Side-chain swaps in a minibinder against a bacterial polyketide cyclase

The binder covers a largely nonpolar surface of a bacterial polyketide cyclase, formed by a helix, the loop leading into it, and neighbouring strands and loops.

Target sequence: MQMTKIINAPQERVWEILTDTRLWPLWGPSISAVDSPRRYLVTGLQGRVKTAVGLWLPFEITRFEAPDYWHWRVAGIPATGHRVTRRAAGGCELSFEFPLWAGPYALVCRRAAENIARLALEI

Starting binder, 63 residues with three helices: SEEERLKAEMRRLVDELLDADGPEEEYAIMRKLYEVVMKLAGRPPSEAGLKAFLFFNLNYLPD

None of these binders has been made or assayed; all structures and binding effects are computed. Each variant is built from, and compared with, the best design so far, called the working design. Residues belong to the binder unless marked as the target's.

1. Leu18, in helix 1, rests against target Met3 and Ala106, and its backbone hydrogen-bonds to target Arg110. Would Leu18→Gln be worth keeping? Prediction: No, binding declines sharply, and no reliable bound structure emerges. A polar amide probably suits these nonpolar neighbours poorly. Leu18 stays.

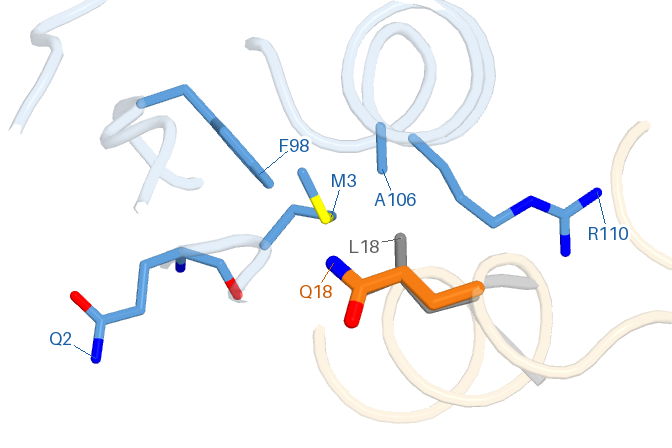
Leu18→Gln laid onto the earlier pose, with the old side chain gray, the new one orange, and target residues including Met3, Ala106 and Arg110 blue. These views use one predicted model apiece and draw its polar contacts as dashes; only those that persist from model to model count as bonds in the text.

2. Arg11 lies against target Met1, Asp15 grazes it, and Asn59 hydrogen-bonds to target Ser30. Suppose Arg11→Met, Asp15→Phe and Asn59→His are present: is this a poorer binder? Prediction: Yes, a far poorer one. Its placement is uncertain, and no single swap can be blamed. All are dropped.

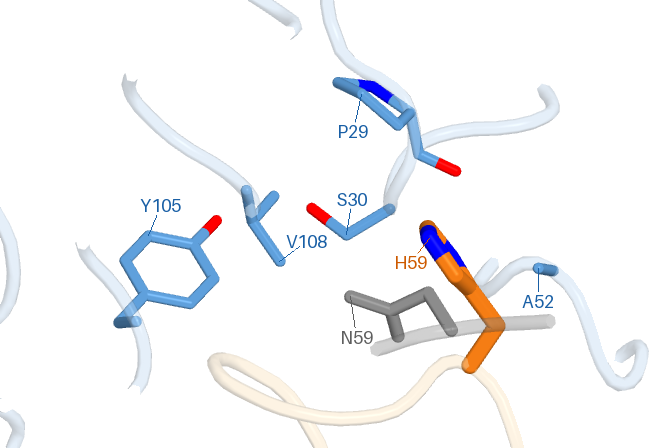
Asn59→His near target Pro29, Ser30 and Ala52.

3. Asn59 makes its bond to target Ser30 from helix 3. Can the Asn59→Tyr variant out-bind the working design? Prediction: Yes, by a wide margin. Tyr59 only brushes target Thr51, Ala52 and Val53, but the binder shifts: Leu18, Met30 and Leu33 settle against target Arg110, Pro104 and Gly103, respectively, while some contacts of Arg11, Val14 and Ala20 lapse. The gain may owe more to this repositioning than to the ring's own contacts. Tyr59 is carried forward.

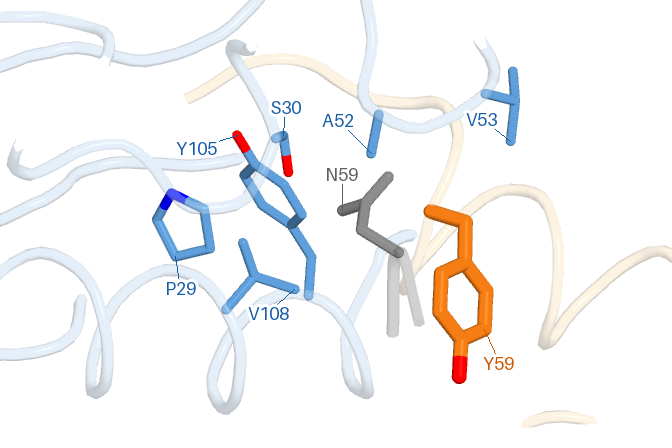
Asn59→Tyr near target Ser30, Ala52 and Val53.

4. Phe55, in helix 3, leans on target Val53. Is Phe55→Val better, worse or the same for binding? Prediction: Much worse. Val55 has no lasting contact with the target, and Tyr60 leaves target Leu57. Valine seems too short to support this edge of the interface, so Phe55 stays.

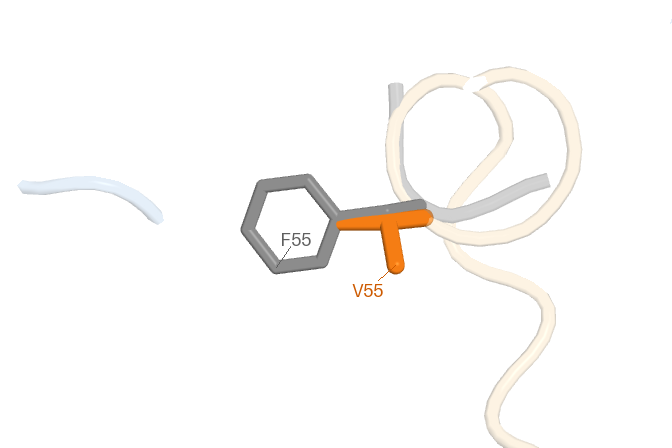
Phe55→Val, with the old binder laid onto the new pose and no target residue near enough to draw.

5. Tyr60, in helix 3, meets Leu57 on a target strand. Would Tyr60→His make binding weaker or stronger? Prediction: Much weaker, most likely. The variant cannot be placed reliably. The smaller, more polar ring may be a poor partner for leucine, and Tyr60 stays.

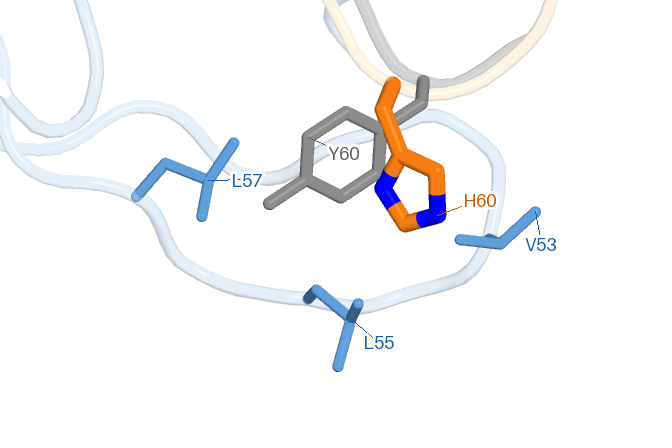
Tyr60→His near target Val53, Leu55 and Leu57.

6. Leu17, in helix 1, touches target Leu107, and Phe55 touches target Val53. Would Leu17→Val with Phe55→Val be worth adopting? Prediction: No, binding declines steeply, leaving no dependable bound structure. Val55 is already damaging alone, so the effect of shortening Leu17 is unknown. Neither swap is kept.

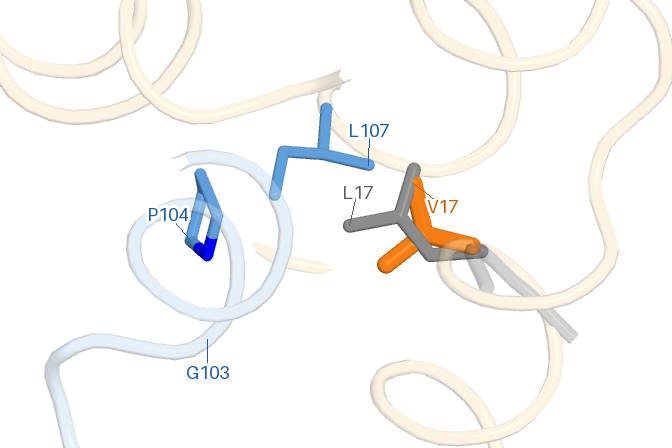
Leu17→Val laid onto the earlier pose, near target Gly103, Pro104 and Leu107.

7. Glu26, in helix 2, now only skims target Leu107 and Arg110. Suppose Glu26→Asp is present: does the binder become poorer? Prediction: Yes, much poorer, and its position on the target is uncertain. Aspartate may hold its negative charge too far from the arginine, though such faint contacts hardly explain so large a loss. Glu26 stays.

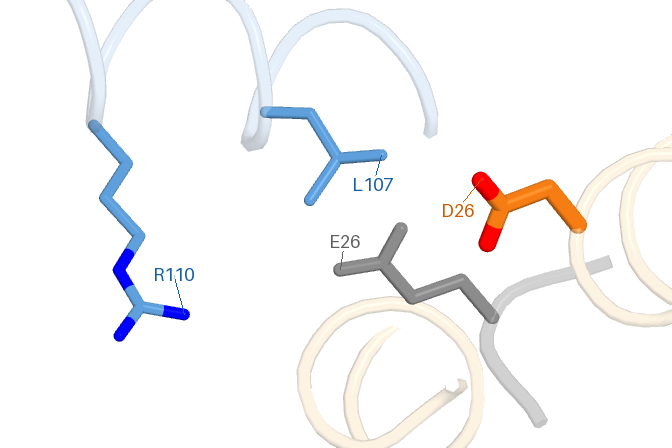
Glu26→Asp near target Leu107 and Arg110.

8. Met30 and Asn57 both press on target Pro104; Asn57 also touches target Ala102 and hydrogen-bonds to the backbone of target Tyr105. Can a variant with Met30→Gln and Asn57→Gln out-bind the working design? Prediction: No, it falls short. The glutamines keep those contacts, and Gln57 adds a bond to the backbone of target Trp101, although Leu61 parts from that residue. The contacts give no clear cause, and both swaps are dropped.

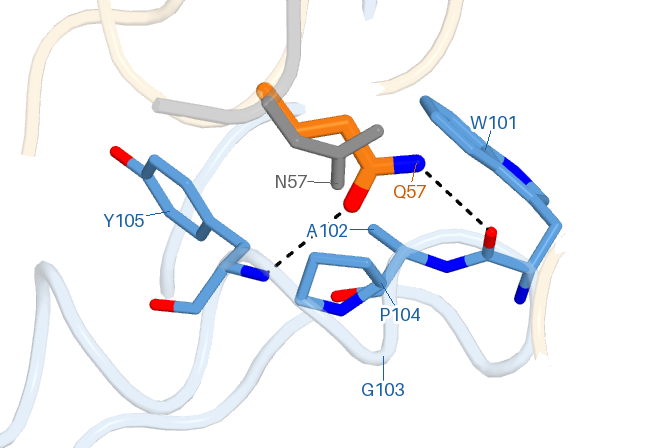
Asn57→Gln near target Trp101, Ala102, Pro104 and Tyr105.

9. Val14, in helix 1, sits against target Met1 and Gly103. The terminal Asp63 touches target Gly28 and Val108, its backbone bonding to target Thr80, His82 and Tyr105. Is Val14→Trp with Asp63→Ile better, worse or the same? Prediction: Much worse. Trp14 extends to target Phe98 and Ala106, and Ile63 to target Trp27 and Phe96, among others, but Leu18 no longer rests on target Arg110. The added bulk may disturb the seating of helix 1, though either swap could be responsible. Neither is kept.

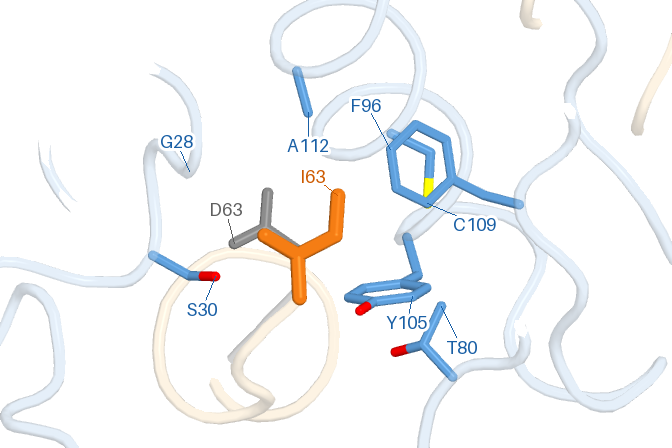
Asp63→Ile near target Gly28, Phe96, Tyr105 and Ala112.

10. Leu33, in helix 2, covers target Gly103 and Pro104. Would the Leu33→Ile variant bind more weakly or more strongly? Prediction: More weakly, most likely. Ile33 has the same partners, so contacts do not explain the loss. Branching next to the backbone may fit this helical position less well. Leu33 stays.

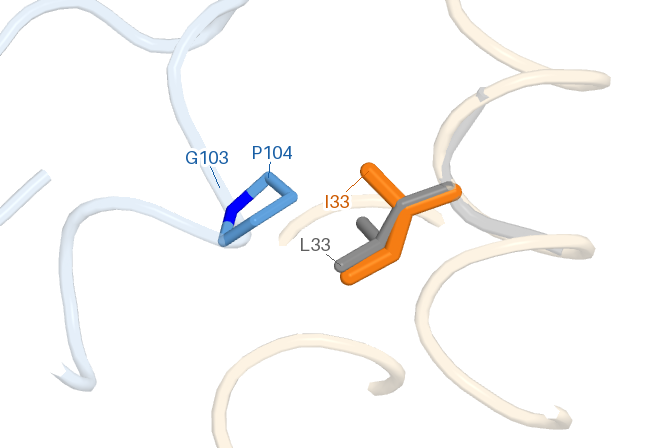
Leu33→Ile near target Gly103 and Pro104.

11. Leu33 faces target Gly103 and Pro104, while Asp63 lies by target Gly28 and Val108. Would Leu33→Gln with Asp63→Gln be worth keeping? Prediction: Yes, binding improves. Gln33 retains leucine's partners. Gln63 hydrogen-bonds to the side chain and backbone of target Ser30 and adds packing against target Pro29, Tyr105 and Ala112, while helix 1 gains contacts too. A longer, neutral amide plausibly suits this partly nonpolar site, but neither swap is tried alone. Both are carried forward.

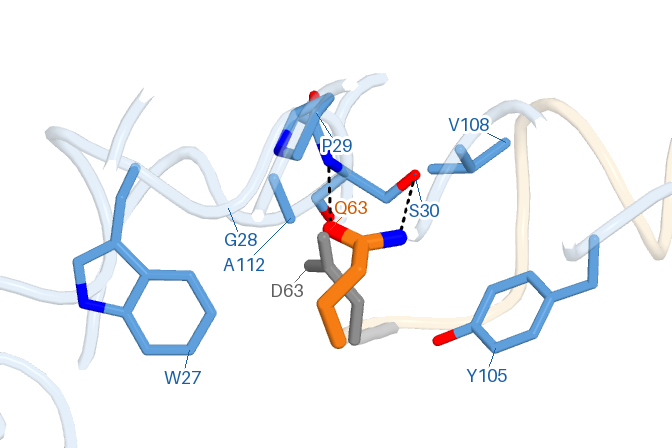
Asp63→Gln near target Pro29, Ser30, Tyr105 and Ala112.

12. Tyr59 lightly touches target Ser30, Ala52 and Val53. Suppose Tyr59→Asn is present: is the binder poorer? Prediction: No, about as good as before. Asn59 grazes target Ser30 and Ala52. The ring that helped earlier seems dispensable now, perhaps because other contacts hold the binder in place. The working design keeps Tyr59.

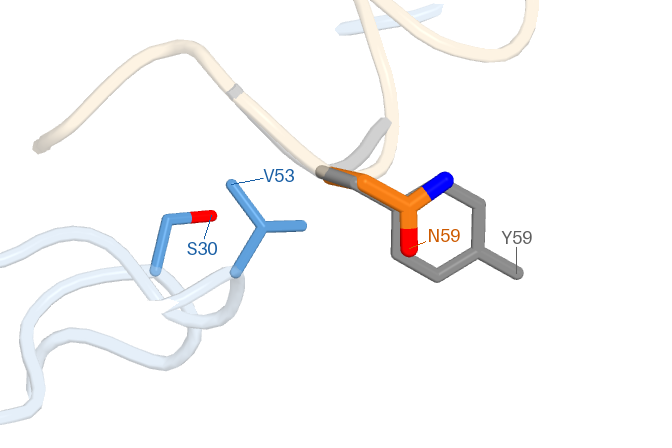
Tyr59→Asn near target Ser30 and Val53.

13. Tyr60 still lies against target Leu57. Can the Tyr60→Ile variant out-bind the working design? Prediction: Yes, it can. Ile60 makes only glancing contact with target Ser30, Thr51, Val53 and Leu57, which leaves the gain largely unexplained. Taken with the histidine result, it suggests that nonpolar character matters more here than a ring. Ile60 is carried forward.

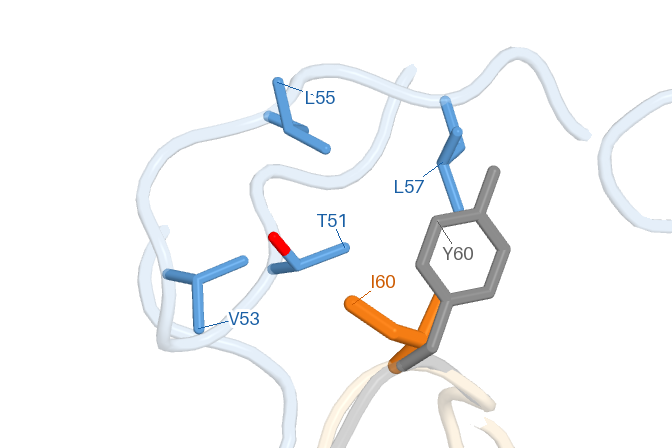
Tyr60→Ile near target Thr51, Val53, Leu55 and Leu57.

14. With Ile60 beside it, Tyr59 skims target Ser30, Thr51 and Ala52. Is Tyr59→Asn better, worse or the same in this setting? Prediction: About the same. Asn59 skims the same residues, and Phe55 loses its hold on target Val53 without evident cost, suggesting that this edge now bears little load. Tyr59 stays.

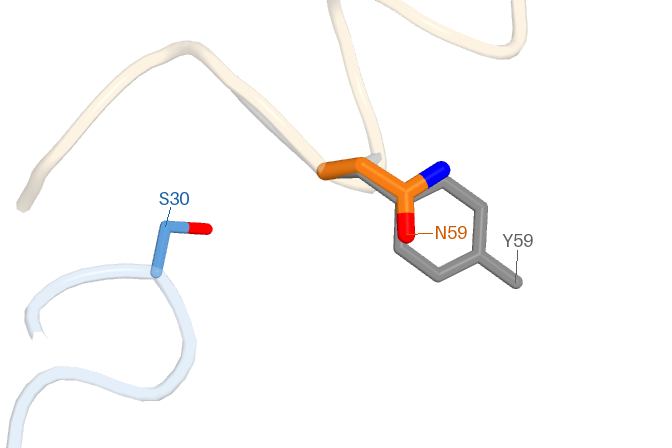
Tyr59→Asn near target Ser30.

15. Glu24, in helix 2, has no regular target partner; Phe53, in helix 3, rests on target Pro104; and Tyr59 brushes target Ser30, Thr51 and Ala52. Would Glu24→Ala, Phe53→Tyr and Tyr59→Gly together weaken or strengthen binding? Prediction: Probably neither. Tyr53 keeps the proline contact and hydrogen-bonds to the backbone of target Trp101, while Ala24 and Gly59 touch little or nothing. Each effect may be small, or they may cancel. The working design is unchanged.

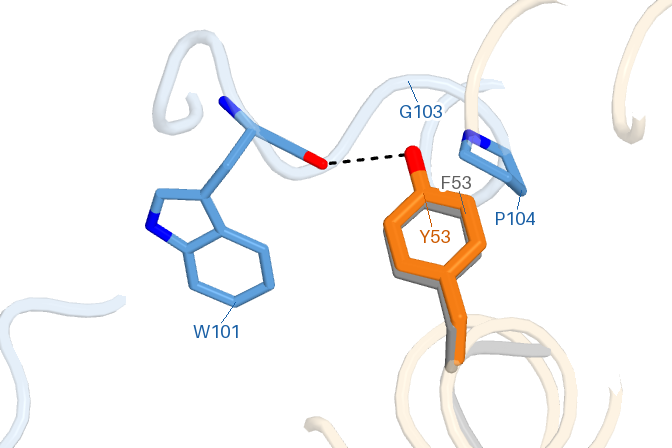
Phe53→Tyr near target Trp101, Gly103 and Pro104.

16. Val14 contacts target Met1 and Gly103, Phe53 contacts target Pro104, and Tyr59 lies loosely by target Ser30. Would Val14→Thr, Phe53→Tyr and Tyr59→Asn be worth adopting together? Prediction: Yes, binding improves. Thr14 fits against target Met1 and Phe98, Tyr53 again bonds to the backbone of target Trp101, and Asn59 remains peripheral. Arg11 also reaches target Leu100. Earlier ties involving the other swaps hint at a role for threonine, which is close to valine in size, but no variant isolates it. All three are carried forward.

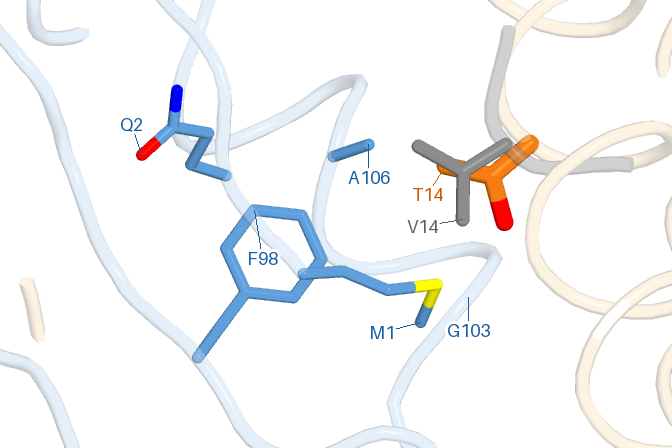
Val14→Thr near target Met1, Phe98 and Gly103.

17. Asn57, in helix 3, touches target Ala102 and Pro104 and hydrogen-bonds to the backbone of target Tyr105. Suppose Asn57→Leu is present: is this a poorer binder? Prediction: No, about as good. Leu57 gives up the bond but adds contact with target Trp101, while Leu61 and Gln63 form bonds to target Tyr105. These gains probably offset the loss. Asn57 stays.

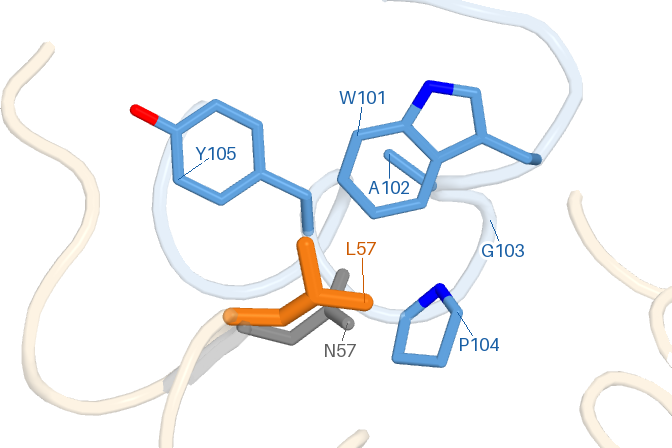
Asn57→Leu near target Trp101, Ala102, Pro104 and Tyr105.

18. Asn57 sits where the target's loop becomes a helix, against target Ala102, Pro104 and Tyr105. Can the Asn57→Gly variant out-bind the working design? Prediction: No, it falls short. Gly57 scarcely reaches target Tyr105 and Val108, and Leu17 and Gln33 slip off target Pro104. Glycine supplies neither asparagine's bond nor leucine's packing, and it may also loosen helix 3. Asn57 stays.

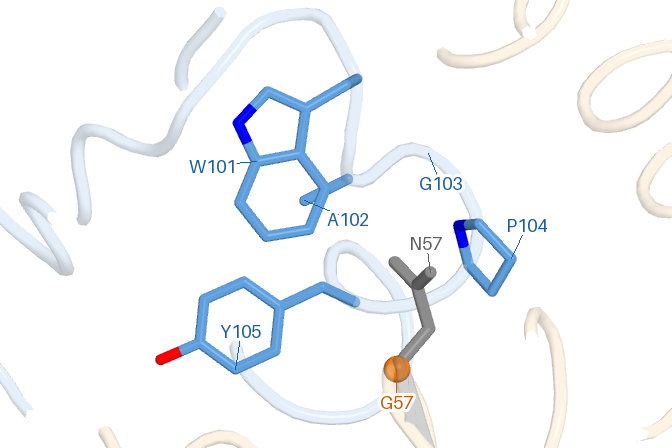
Asn57→Gly near target Trp101, Ala102, Pro104 and Tyr105.

The best design overall is variant 16, predicted to bind far better than the start and with a confidently modelled interface. It carries Val14→Thr, Leu33→Gln, Phe53→Tyr, Tyr60→Ile and Asp63→Gln, with position 59 back at asparagine.

Final sequence: SEEERLKAEMRRLTDELLDADGPEEEYAIMRKQYEVVMKLAGRPPSEAGLKAYLFFNLNILPQ

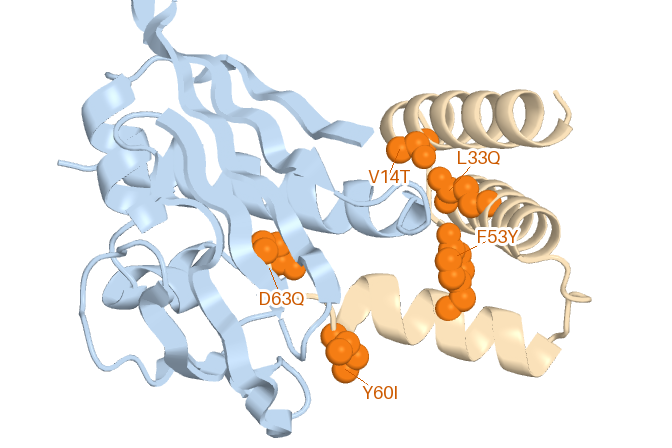
The final complex, with the target pale blue, the binder pale orange, and side chains that differ from the start as orange spheres.

The predictions favor a binder that surrounds target Pro104, here with Leu17, Met30, Gln33, Tyr53, Leu54, Asn57 and Leu58. Position 57 does about equally well with a hydrogen-bonding asparagine or a nonpolar leucine. Along helix 1, they favor leucine at 18 and, tentatively, a compact residue at 14. At the far edge, they favor phenylalanine over valine at 55 and nonpolar isoleucine at 60, while 59 becomes tolerant in the later designs. In the tail, Pro62 nestles among target Ile31, Val49, Trp72 and Val74, and a neutral Gln63 bonds to target Ser30. Thr14, Gln33, Tyr53 and Gln63 are supported only in combinations.

The swaps predicted to harm binding on their own, and so best avoided, are glutamine at 18, aspartate at 26, isoleucine at 33, valine at 55, glycine at 57 and histidine at 60. The pairing of Trp14 with Ile63 is also disfavored, despite covering more of the target.